# An antibody Fv against a Mucilaginibacter PH domain-containing protein

The site on this Mucilaginibacter PH domain-containing protein posed a problem of mixed chemistry. Its helices and strands set acidic and basic side chains beside aromatic and aliphatic ones, so a binder had to accommodate charges while covering hydrophobic surface.

Target sequence: MAITAKRIPLVLKYFGESASEGAYTKIITEDNKHEYEELLHYLQSDEIPLIVCRLNTGDWTLLTTHRVLSMNSEGLRIMNHAELTYCDVDRKWEIANRARSLADFSKIVLRDVNNKTFTLTIEKGYPMGGFLNALSFIQGLFPKEK

Starting Fv: VH: QVQLQESGAEVMKPGASVKISCKATGYKFTSYKIEWMKQRPGGGLEYIGEIRPLIGLAYYNEKFKGKATFTADTSSNTAYMQLSSLTSEDSAVYYCARDDLLFDYWGQGTTLTVSS VL: DIELTQSPATLSVTPGDSVSLSCRASQSVDDYLHWYQQKSHEPPRLLIKYAKFLLSGIPSRFSGSGSGTDFTLSINSVETEDFGMYFCGQRFNKPYTFGGGTKLEIK

The predicted pose of the binder on its target:
């Protein structure tokens, strides 16, 4: 199941549009998609990239119409939107790493229908909040069976 | 410093609707979600759901879909929960809350009594 | 939904006793379990986050242990201010859920 073309503007609105972009976090457009060709190789033929946070070449998160893809030193992790059952700030990690406020948050924990869990690292500030808002909206779009 | 001030106690008849307010002070209202909980006599706590005030995005516990509706007014830093089609099962204390890293912040609670 | 079962429902003790309160989850919540205290006419107060992290300002006689499905709140040498209700709550998955509570009362 994928986000329909009709709903793409809502995902971008919940992200916060350009107001939630940052140094590393961008909405992907026809004008800038060439900057992300290495990441876009992972996409299926009908899959549309929406929002990217690329902290560096080995540490990035890509939100698409179908999935969240996240690369880090442990490899590629993938969360299909239809399987996403939980997303929020990874408060356990943030406490352990002495974050003081929302502005310091950079970790979003995701869980799937089988309780498999992984954590995204997103550029702190407005990009982090925007990414979480977009994922929270997406989580509510797909019916979940067990 | 951080404070959540709820509206006062309510006595309502079955079938009515009620709107409980939760005014936030001491922090940036749009930066944190507001959660809502129900506590019936005898002590049981239930999570009703939450709202992200900046964008008005709500999550509802399935048990409360159709019963509870969340809104937020960012100009007054106030979150609202409306409970519809009241029954005696809705008689409880209702809390709003905001979680933080080292503390949680709860409103003082709003007692709702639905009497036939 | 993840069910949390607290036991015992009521625990009657004399100040100075040491006690343990149990919380059991219907499925693993890892260590995403929190403990709350509630006194009459007050909102709940968070004591312990993530099974074992004592919040600032909570006396060191409180401690928590466990992971997965079995969790324990311990109070070493109960003081008169400790009487009241104790709840566990999980934030592993939505909807968030709470245990039914344990009432700690004076014998």
């Amino acid at each position: 199941m994928a986000i329909t073309a009709k709903r793409i503007p809502l995902v971008l609105k919940y992200f916060g549009e350009s107001a939630s972009e940052g140094a590393y976090t961008k909405i992907i457009t026809e004008d800038n998609k060439h900057e992300y060709e290495e990441l876009l190789h992972y996409l299926q033929s009908d899959e549309i990239p929406l929002i990217v946070c690329r902290l560096n070449t080995g540490d990035w998160t890509l939100l698409t119409t179908h999935r969240v893809l996240s690369m880090n030193s442990e490899g590629l992790r993938i969360m299909n939107h239809a399987e996403l059952t939980y997303c929020d700030v990874d408060r356990k990690w943030e406490i352990a790493n002495r974050a003081r406020s929302l502005a310091d948050f950079s970790k979003i924990v995701l869980r799937d229908v089988n309780n498999k869990t992984f954590t995204l690292t997103i550029e702190k500030g407005y990009p982090m909040g925007g990414f979480l808002n977009a994922l929270s909206f997406i989580q509510g779009l797909f019916p979940k069976e067990k | 410093q951080v404070q959540l001030q709820e509206s006062g106690a309510e006595v309502m008849k079955p079938g009515a609707s009620v709107k409980i307010s939760c005014k936030a002070t001491g922090y940036k209202f749009t930066s944190y979600k507001i959660e809502w909980m129900k506590q019936r006599p005898g002590g049981g706590l239930e999570y009703i759901g939450e709202i992200r005030p900046l964008i008005g995005l709500a999550y509802y516990n399935e048990k409360f879909k159709g019963k509870a509706t969340f809104t937020a007014d960012t100009s007054s830093n106030t979150a609202y929960m409306q409970l519809s089609s009241l029954t005696s099962e809705d008689s409880a204390v209702y809390y709003c809350a905001r979680d933080d890293l080292l503390f949680d912040y709860w409103g003082q609670g709003t007692t709702l009594t639905v009497s036939s | 939904d993840i069910e949390l079962t607290q036991s015992p429902a009521t625990l009657s003790v004399t100040p100075g006793d040491s006690v343990s309160l149990s919380c059991r989850a219907s499925q693993s919540v890892d260590d995403y379990l929190h403990w709350y205290q509630q006194k009459s006419h007050e909102p709940p107060r968070l004591l312990i986050k993530y099974a074992k992290f004592l919040l600032s300002g909570i006396p060191s006689r409180f401690s928590g242990s466990g992971s997965g499905t079995d969790f324990t709140l311990s109070i070493n040498s109960v003081e008169t201010e400790d009487f009241g209700m104790y709840f566990c709550g999980q934030r592993f998955n939505k909807p968030y859920t709470f245990g039914g509570g344990t009432k700690l009362e004076i014998k």

All structures and binding outcomes here came from a predictive model, not from experiment. Binder residues are marked HC (heavy chain) or LC (light chain), unmarked residues are the target's, and numbering is sequential along each chain. Each mutant was built on and compared with the template, the best design up to that point.

## HC I55V

HC I55, in CDR-H2, packed against Y14 and N133. Shortening it to valine was strongly favored by the calculation, and this mutant became the template. Valine kept both contacts, and HC S31 gained one with the target's L102. Losing a methyl group may have let the loop settle better, though the contacts hardly explained so large a gain.

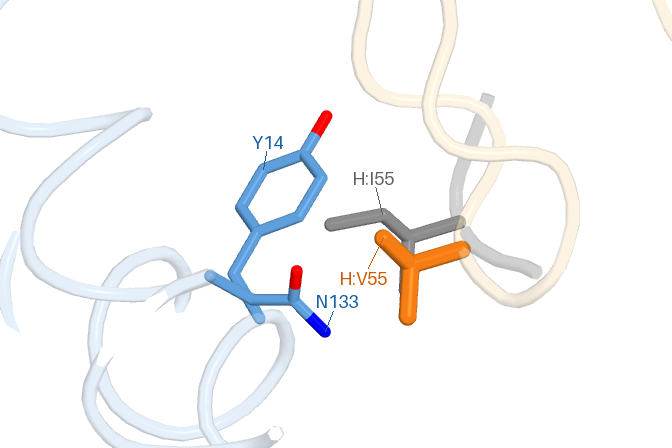
HC I55V beside Y14 and N133, with the old side chain gray, the new one orange and target residues blue. Here and below, any dashes link polar atoms that lie close in one sampled model; the discussion ignores those that don't recur across predictions.

## HC L57Y and LC R91Q

HC L57, also in CDR-H2, lay against Y14, N133, S136 and F137, while LC R91 in CDR-L3 only grazed Y86. The mutant ranked far lower. Tyrosine kept only S136 and added G140, the glutamine remained peripheral, and LC Y50 lost its hydrogen bond to the K92 backbone. The ring may have fitted poorly where leucine had sat, but the lost arginine could also have mattered.

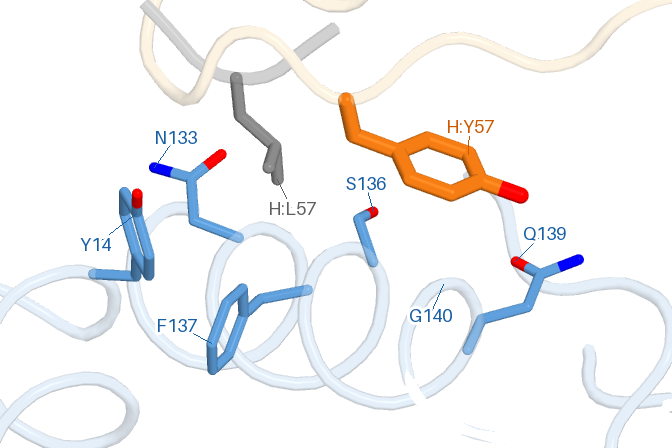
HC L57Y with Y14, N133, S136, F137, Q139 and G140.

## HC L57F and LC N93R

Phenylalanine replaced the same leucine, and arginine replaced LC N93, a CDR-L3 residue hydrogen-bonded to N115. Predicted binding was much worse. The model could not place this Fv reliably, leaving no contacts to interpret, although both mutants with a ring at HC 57 had now fared badly.

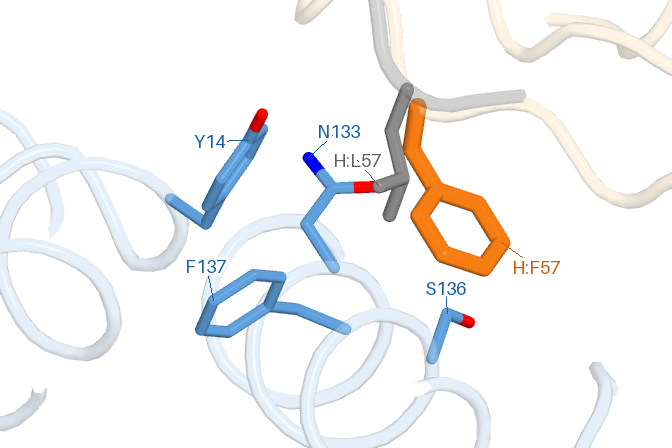
HC L57F laid onto the template's pose, with Y14, N133, S136 and F137.

## HC L102Y and LC V29I

Neither HC L102 in CDR-H3 nor LC V29 in CDR-L1 made a lasting target contact. This pair was expected to help, and both substitutions entered the template. Tyrosine packed against I95 and hydrogen-bonded to the A99 backbone, while isoleucine stayed out of contact. A long ring with a polar tip plausibly suited this junction of helix and loop, though an indirect contribution from LC V29I remained possible.

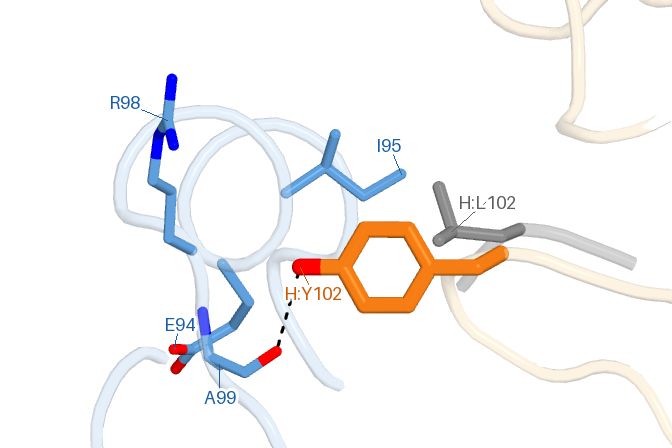
HC L102Y with E94, I95, R98 and A99.

## HC D99L and LC N93D

HC D99, in CDR-H3, formed a salt bridge with R91, and LC N93 bonded to N115. The calculation strongly disfavored replacing them with leucine and aspartate. Leucine scarcely reached R91, aspartate only brushed T85, Y86 and R111, and HC R52 lost its hydrogen bond to S136. Depriving R91 of its acidic partner was a likely cost, inseparable here from the lost hydrogen bonds.

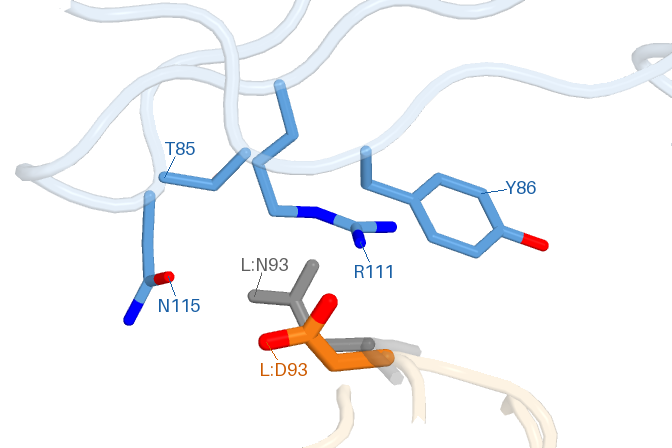
LC N93D with T85, Y86, R111 and N115.

## HC V55W and LC N93S

Tryptophan replaced the valine lying on Y14 and N133, and serine replaced the asparagine bonded to N115. This mutant ranked far below the template. The indole packed on Y14 and G16 and bonded to the Y14 backbone but left N133, while serine made no stable contact. Excess bulk, the missing N115 bond, or both may have outweighed the new interactions.

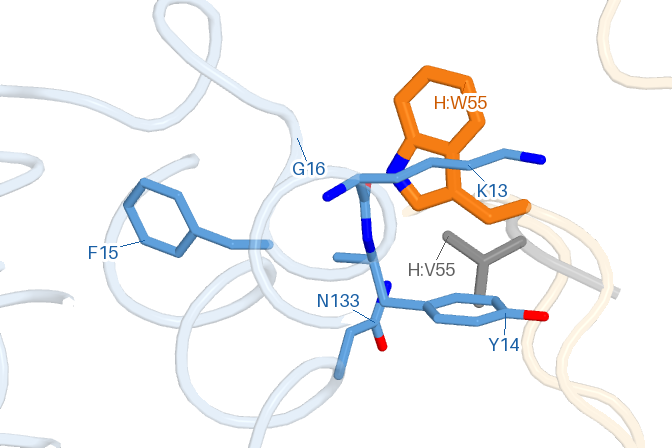
HC V55W with K13, Y14, F15, G16 and N133.

## HC D99E and HC L101I

In CDR-H3, HC D99 paired with R91, and HC L101 packed among R91, E94, I95, A99 and F105. Together these substitutions were expected to hurt. Glutamate lay against R91 without the salt bridge, and isoleucine gave up R91 and E94 while gaining S101. Branching nearer the backbone may have suited this patch less well, but neither change was tested alone.

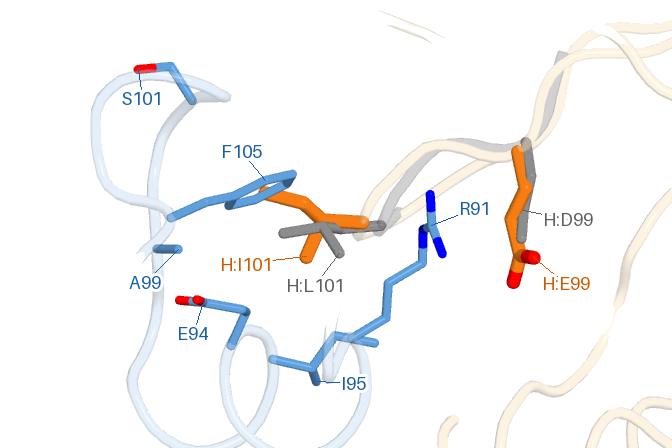
HC L101I and HC D99E with R91, E94, I95, A99, S101 and F105.

## HC V55G and LC Y96W

HC V55 covered Y14 and N133, and LC Y96 in CDR-L3 both packed against and hydrogen-bonded to Y86. The mutant was predicted to bind worse. Glycine barely met K13 and Y14, and tryptophan retained the packing without the bond. The HC R52 salt bridge to D88 also disappeared. Glycine probably left too little to pack with, although the lost polar contacts offered another explanation.

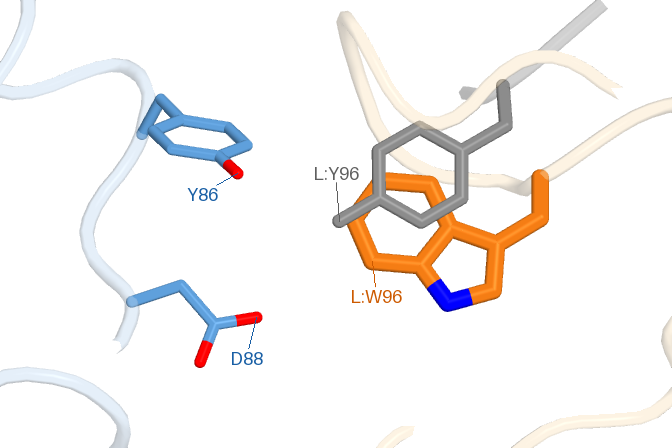
LC Y96W with Y86 and D88.

## HC D99E and LC K94Q

Glutamate again replaced the aspartate paired with R91, this time alongside glutamine at LC K94, which rested on Y86 from CDR-L3. The combination ranked higher and became the template. Glutamate packed on R91, and glutamine kept Y86. CDR-H2 rearranged its contacts: HC R52 traded L132 and S136 for a hydrogen bond to the C87 backbone, and HC L54 gained Y14 and N133.

Removing a positive charge near a surface bearing R111 may have helped. Since HC D99E had now appeared in both a lower-ranked and a higher-ranked mutant, its own effect remained uncertain.

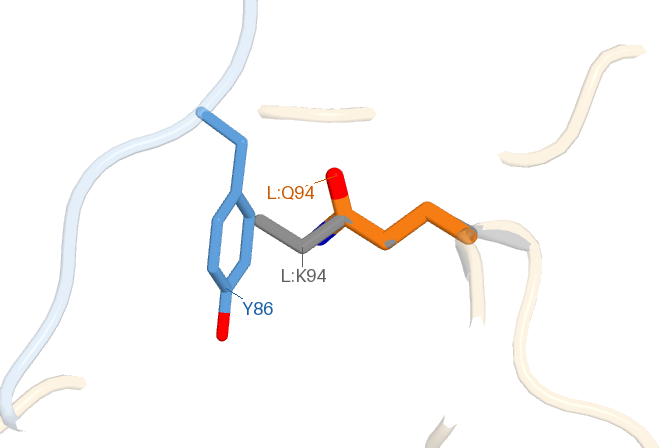
LC K94Q beside Y86, with the old binder laid onto the new pose.

## HC L101Y and LC N93H

In the new template, HC L101 packed on R91, E94, I95 and F105, while LC N93 only skimmed R111 and N115. The calculation disfavored this pair by a wide margin. Tyrosine lost E94 but kept the rest, and histidine bonded to N115. The contacts explained little, though the ring may have been too bulky for leucine's place.

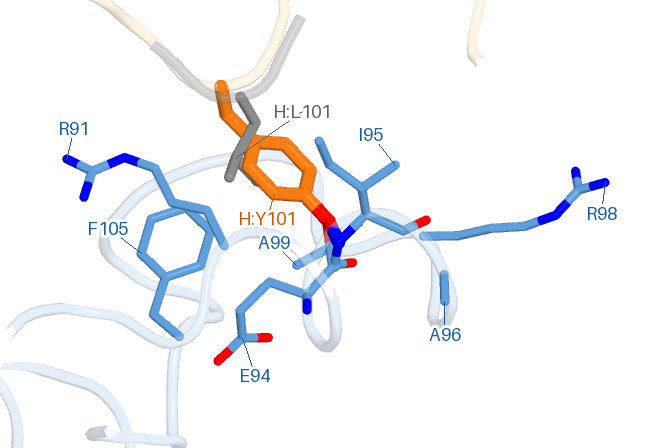
HC L101Y with R91, E94, I95, A96, R98, A99 and F105.

## HC L101Y and LC N93Y

The same two residues, one well packed and one barely in contact, both became tyrosine. The result was expected to hurt considerably. HC Y101 bonded to the E94 and I95 backbones but left R91, and LC Y93 packed on and bonded to N115. Extra hydrogen bonds evidently did not ensure a better rank. The shared HC L101Y was a suspect, but both mutants also put a ring at LC 93.

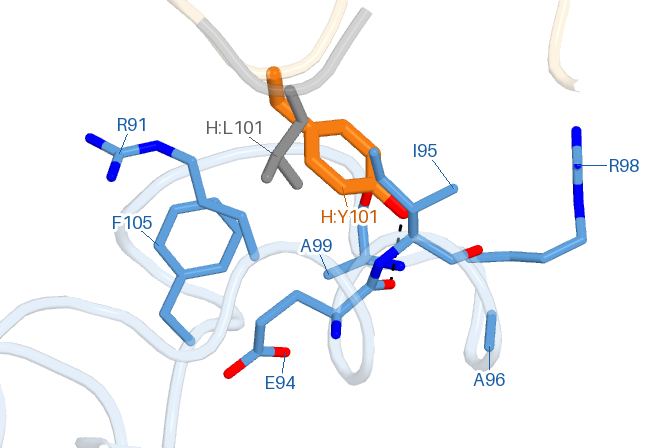
HC L101Y with R91, E94, I95, A96, R98, A99 and F105.

## LC Y50I and LC Y96D

LC Y50, in CDR-L2, spanned R91, K92 and I95, whereas LC Y96 by now only grazed Y86. Replacing both gave far worse predicted binding. Isoleucine reached only I95, and aspartate made no consistent contact. The broad ring of LC Y50 had probably been useful for covering the aliphatic stems of the two basic residues, though LC Y96D may have added to the loss.

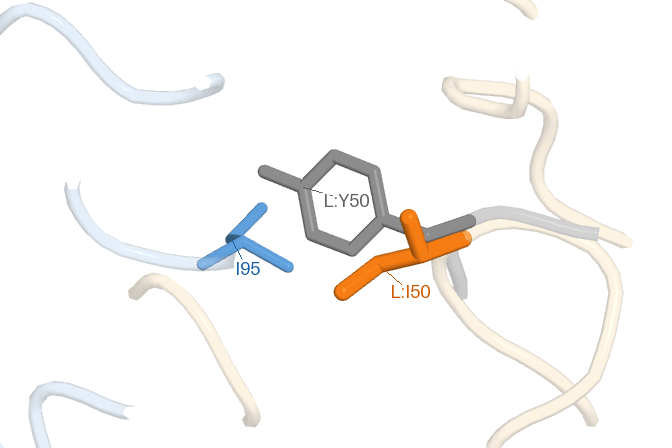
LC Y50I beside I95, with the old binder laid onto the new pose.

## HC V55L

HC V55 now nestled against Y14, S136 and F137. Leucine, introduced alone, ranked lower. It touched only Y14; HC L54 lost Y14 and N133, and HC R52 returned from C87 to L132 and S136. The longer side chain apparently disturbed the seating of CDR-H2.

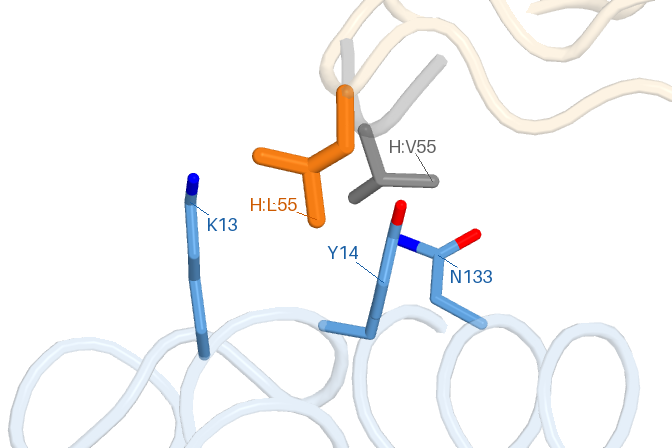
HC V55L with K13, Y14 and N133, the old binder laid onto the new pose.

## HC V55M and LC Y50D

Methionine replaced that valine, and aspartate replaced the tyrosine spanning R91, K92 and I95. The mutant was heavily disfavored by the calculation. Like leucine, methionine kept only Y14, and the same HC L54 and HC R52 contacts were lost. Aspartate hardly touched K92, suggesting that a complementary charge could not stand in for the ring's packing.

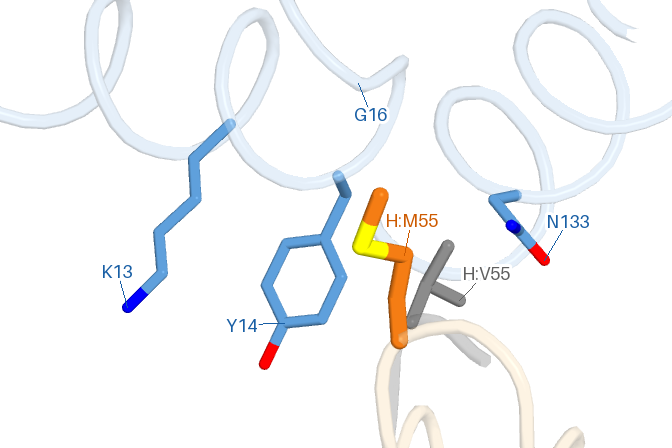
HC V55M with K13, Y14, G16 and N133, the old binder laid onto the new pose.

## LC D31E

LC D31, in CDR-L1, packed against K92 and formed a salt bridge with it. Glutamate left predicted binding essentially unchanged, and the template was retained. Both interactions survived, and LC D30 gained a bridge to K92. The flexible lysine could presumably accommodate either length of acid.

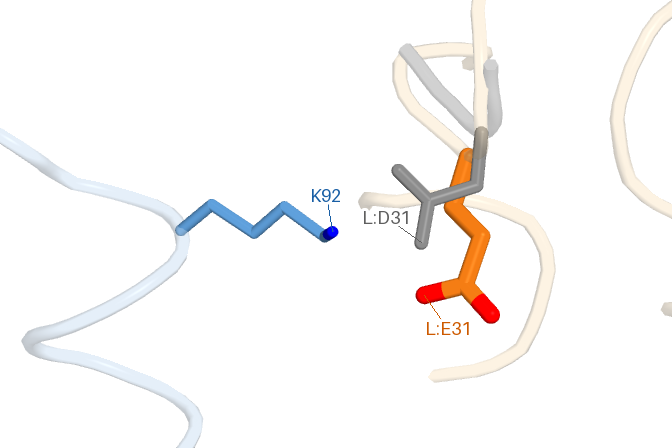
LC D31E beside K92.

## HC V55T and HC F103S

HC V55 contacted Y14, S136 and F137, while HC F103 in CDR-H3 had no persistent target partner. This mutant ranked about level with the template and did not replace it. Threonine preserved valine's contacts and added a hydrogen bond to S136, and serine stayed out of contact. Threonine's similar size and branching suggested that shape mattered most here, although the two substitutions could have offset each other.

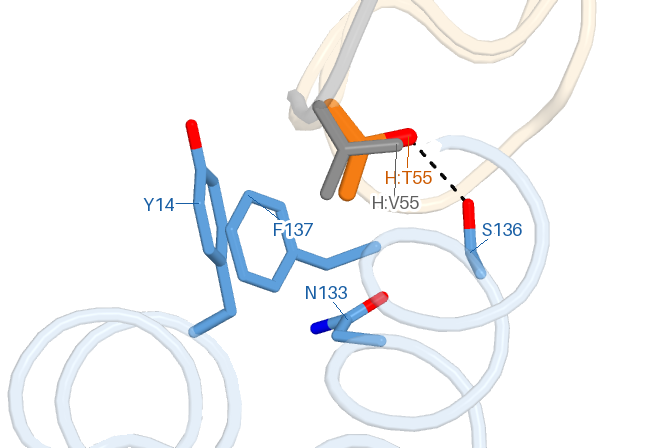
HC V55T with Y14, N133, S136 and F137.

## HC Y102A

HC Y102 packed on I95 and A99 and bonded to the A99 backbone. Truncating it to alanine was expected to hurt. All of those contacts vanished, and because this substitution stood alone, it supported a real role for the tyrosine in the modelled complex.

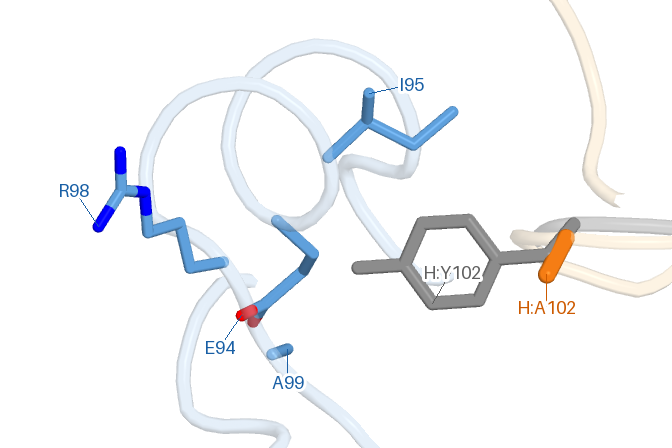
HC Y102A with E94, I95, R98 and A99.

## The resulting design

The best design was the template established by HC D99E and LC K94Q, which also carried HC I55V, HC L102Y and LC V29I. It was predicted to bind far better than the starting Fv, and its interface was modelled with confidence.

Final Fv: VH: QVQLQESGAEVMKPGASVKISCKATGYKFTSYKIEWMKQRPGGGLEYIGEIRPLVGLAYYNEKFKGKATFTADTSSNTAYMQLSSLTSEDSAVYYCAREDLYFDYWGQGTTLTVSS VL: DIELTQSPATLSVTPGDSVSLSCRASQSIDDYLHWYQQKSHEPPRLLIKYAKFLLSGIPSRFSGSGSGTDFTLSINSVETEDFGMYFCGQRFNQPYTFGGGTKLEIK

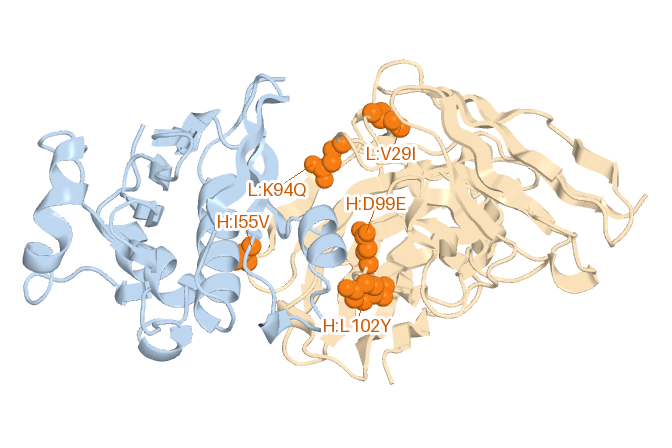
The final complex, with the target pale blue, the binder pale orange and side chains that differ from the start as orange spheres.

## What the predictions favored at this site

Against Y14, S136 and F137, the predictions favored a small, beta-branched side chain at HC 55: valine, with threonine apparently tolerated. Leucines at HC 54 and HC 57 completed that patch. Around R91, I95, A99 and F105, they favored leucine at HC 101 and tyrosines at HC 102 and LC 50.

The preferred design also kept an acid at HC 99 beside R91 and another at LC 31 beside K92, where either length served. HC K33 and HC R52 paired with D88, and a neutral glutamine at LC 94 lay on Y86.

The predictions argued against longer side chains or glycine at HC 55, rings at HC 57 or HC 101, loss of the acid at HC 99, and smaller replacements for HC Y102 or LC Y50. Every mutant altering LC N93 also ranked far lower. Most of these cautions came from paired substitutions, so they were less firmly established than the single-substitution results at HC 55 and HC 102.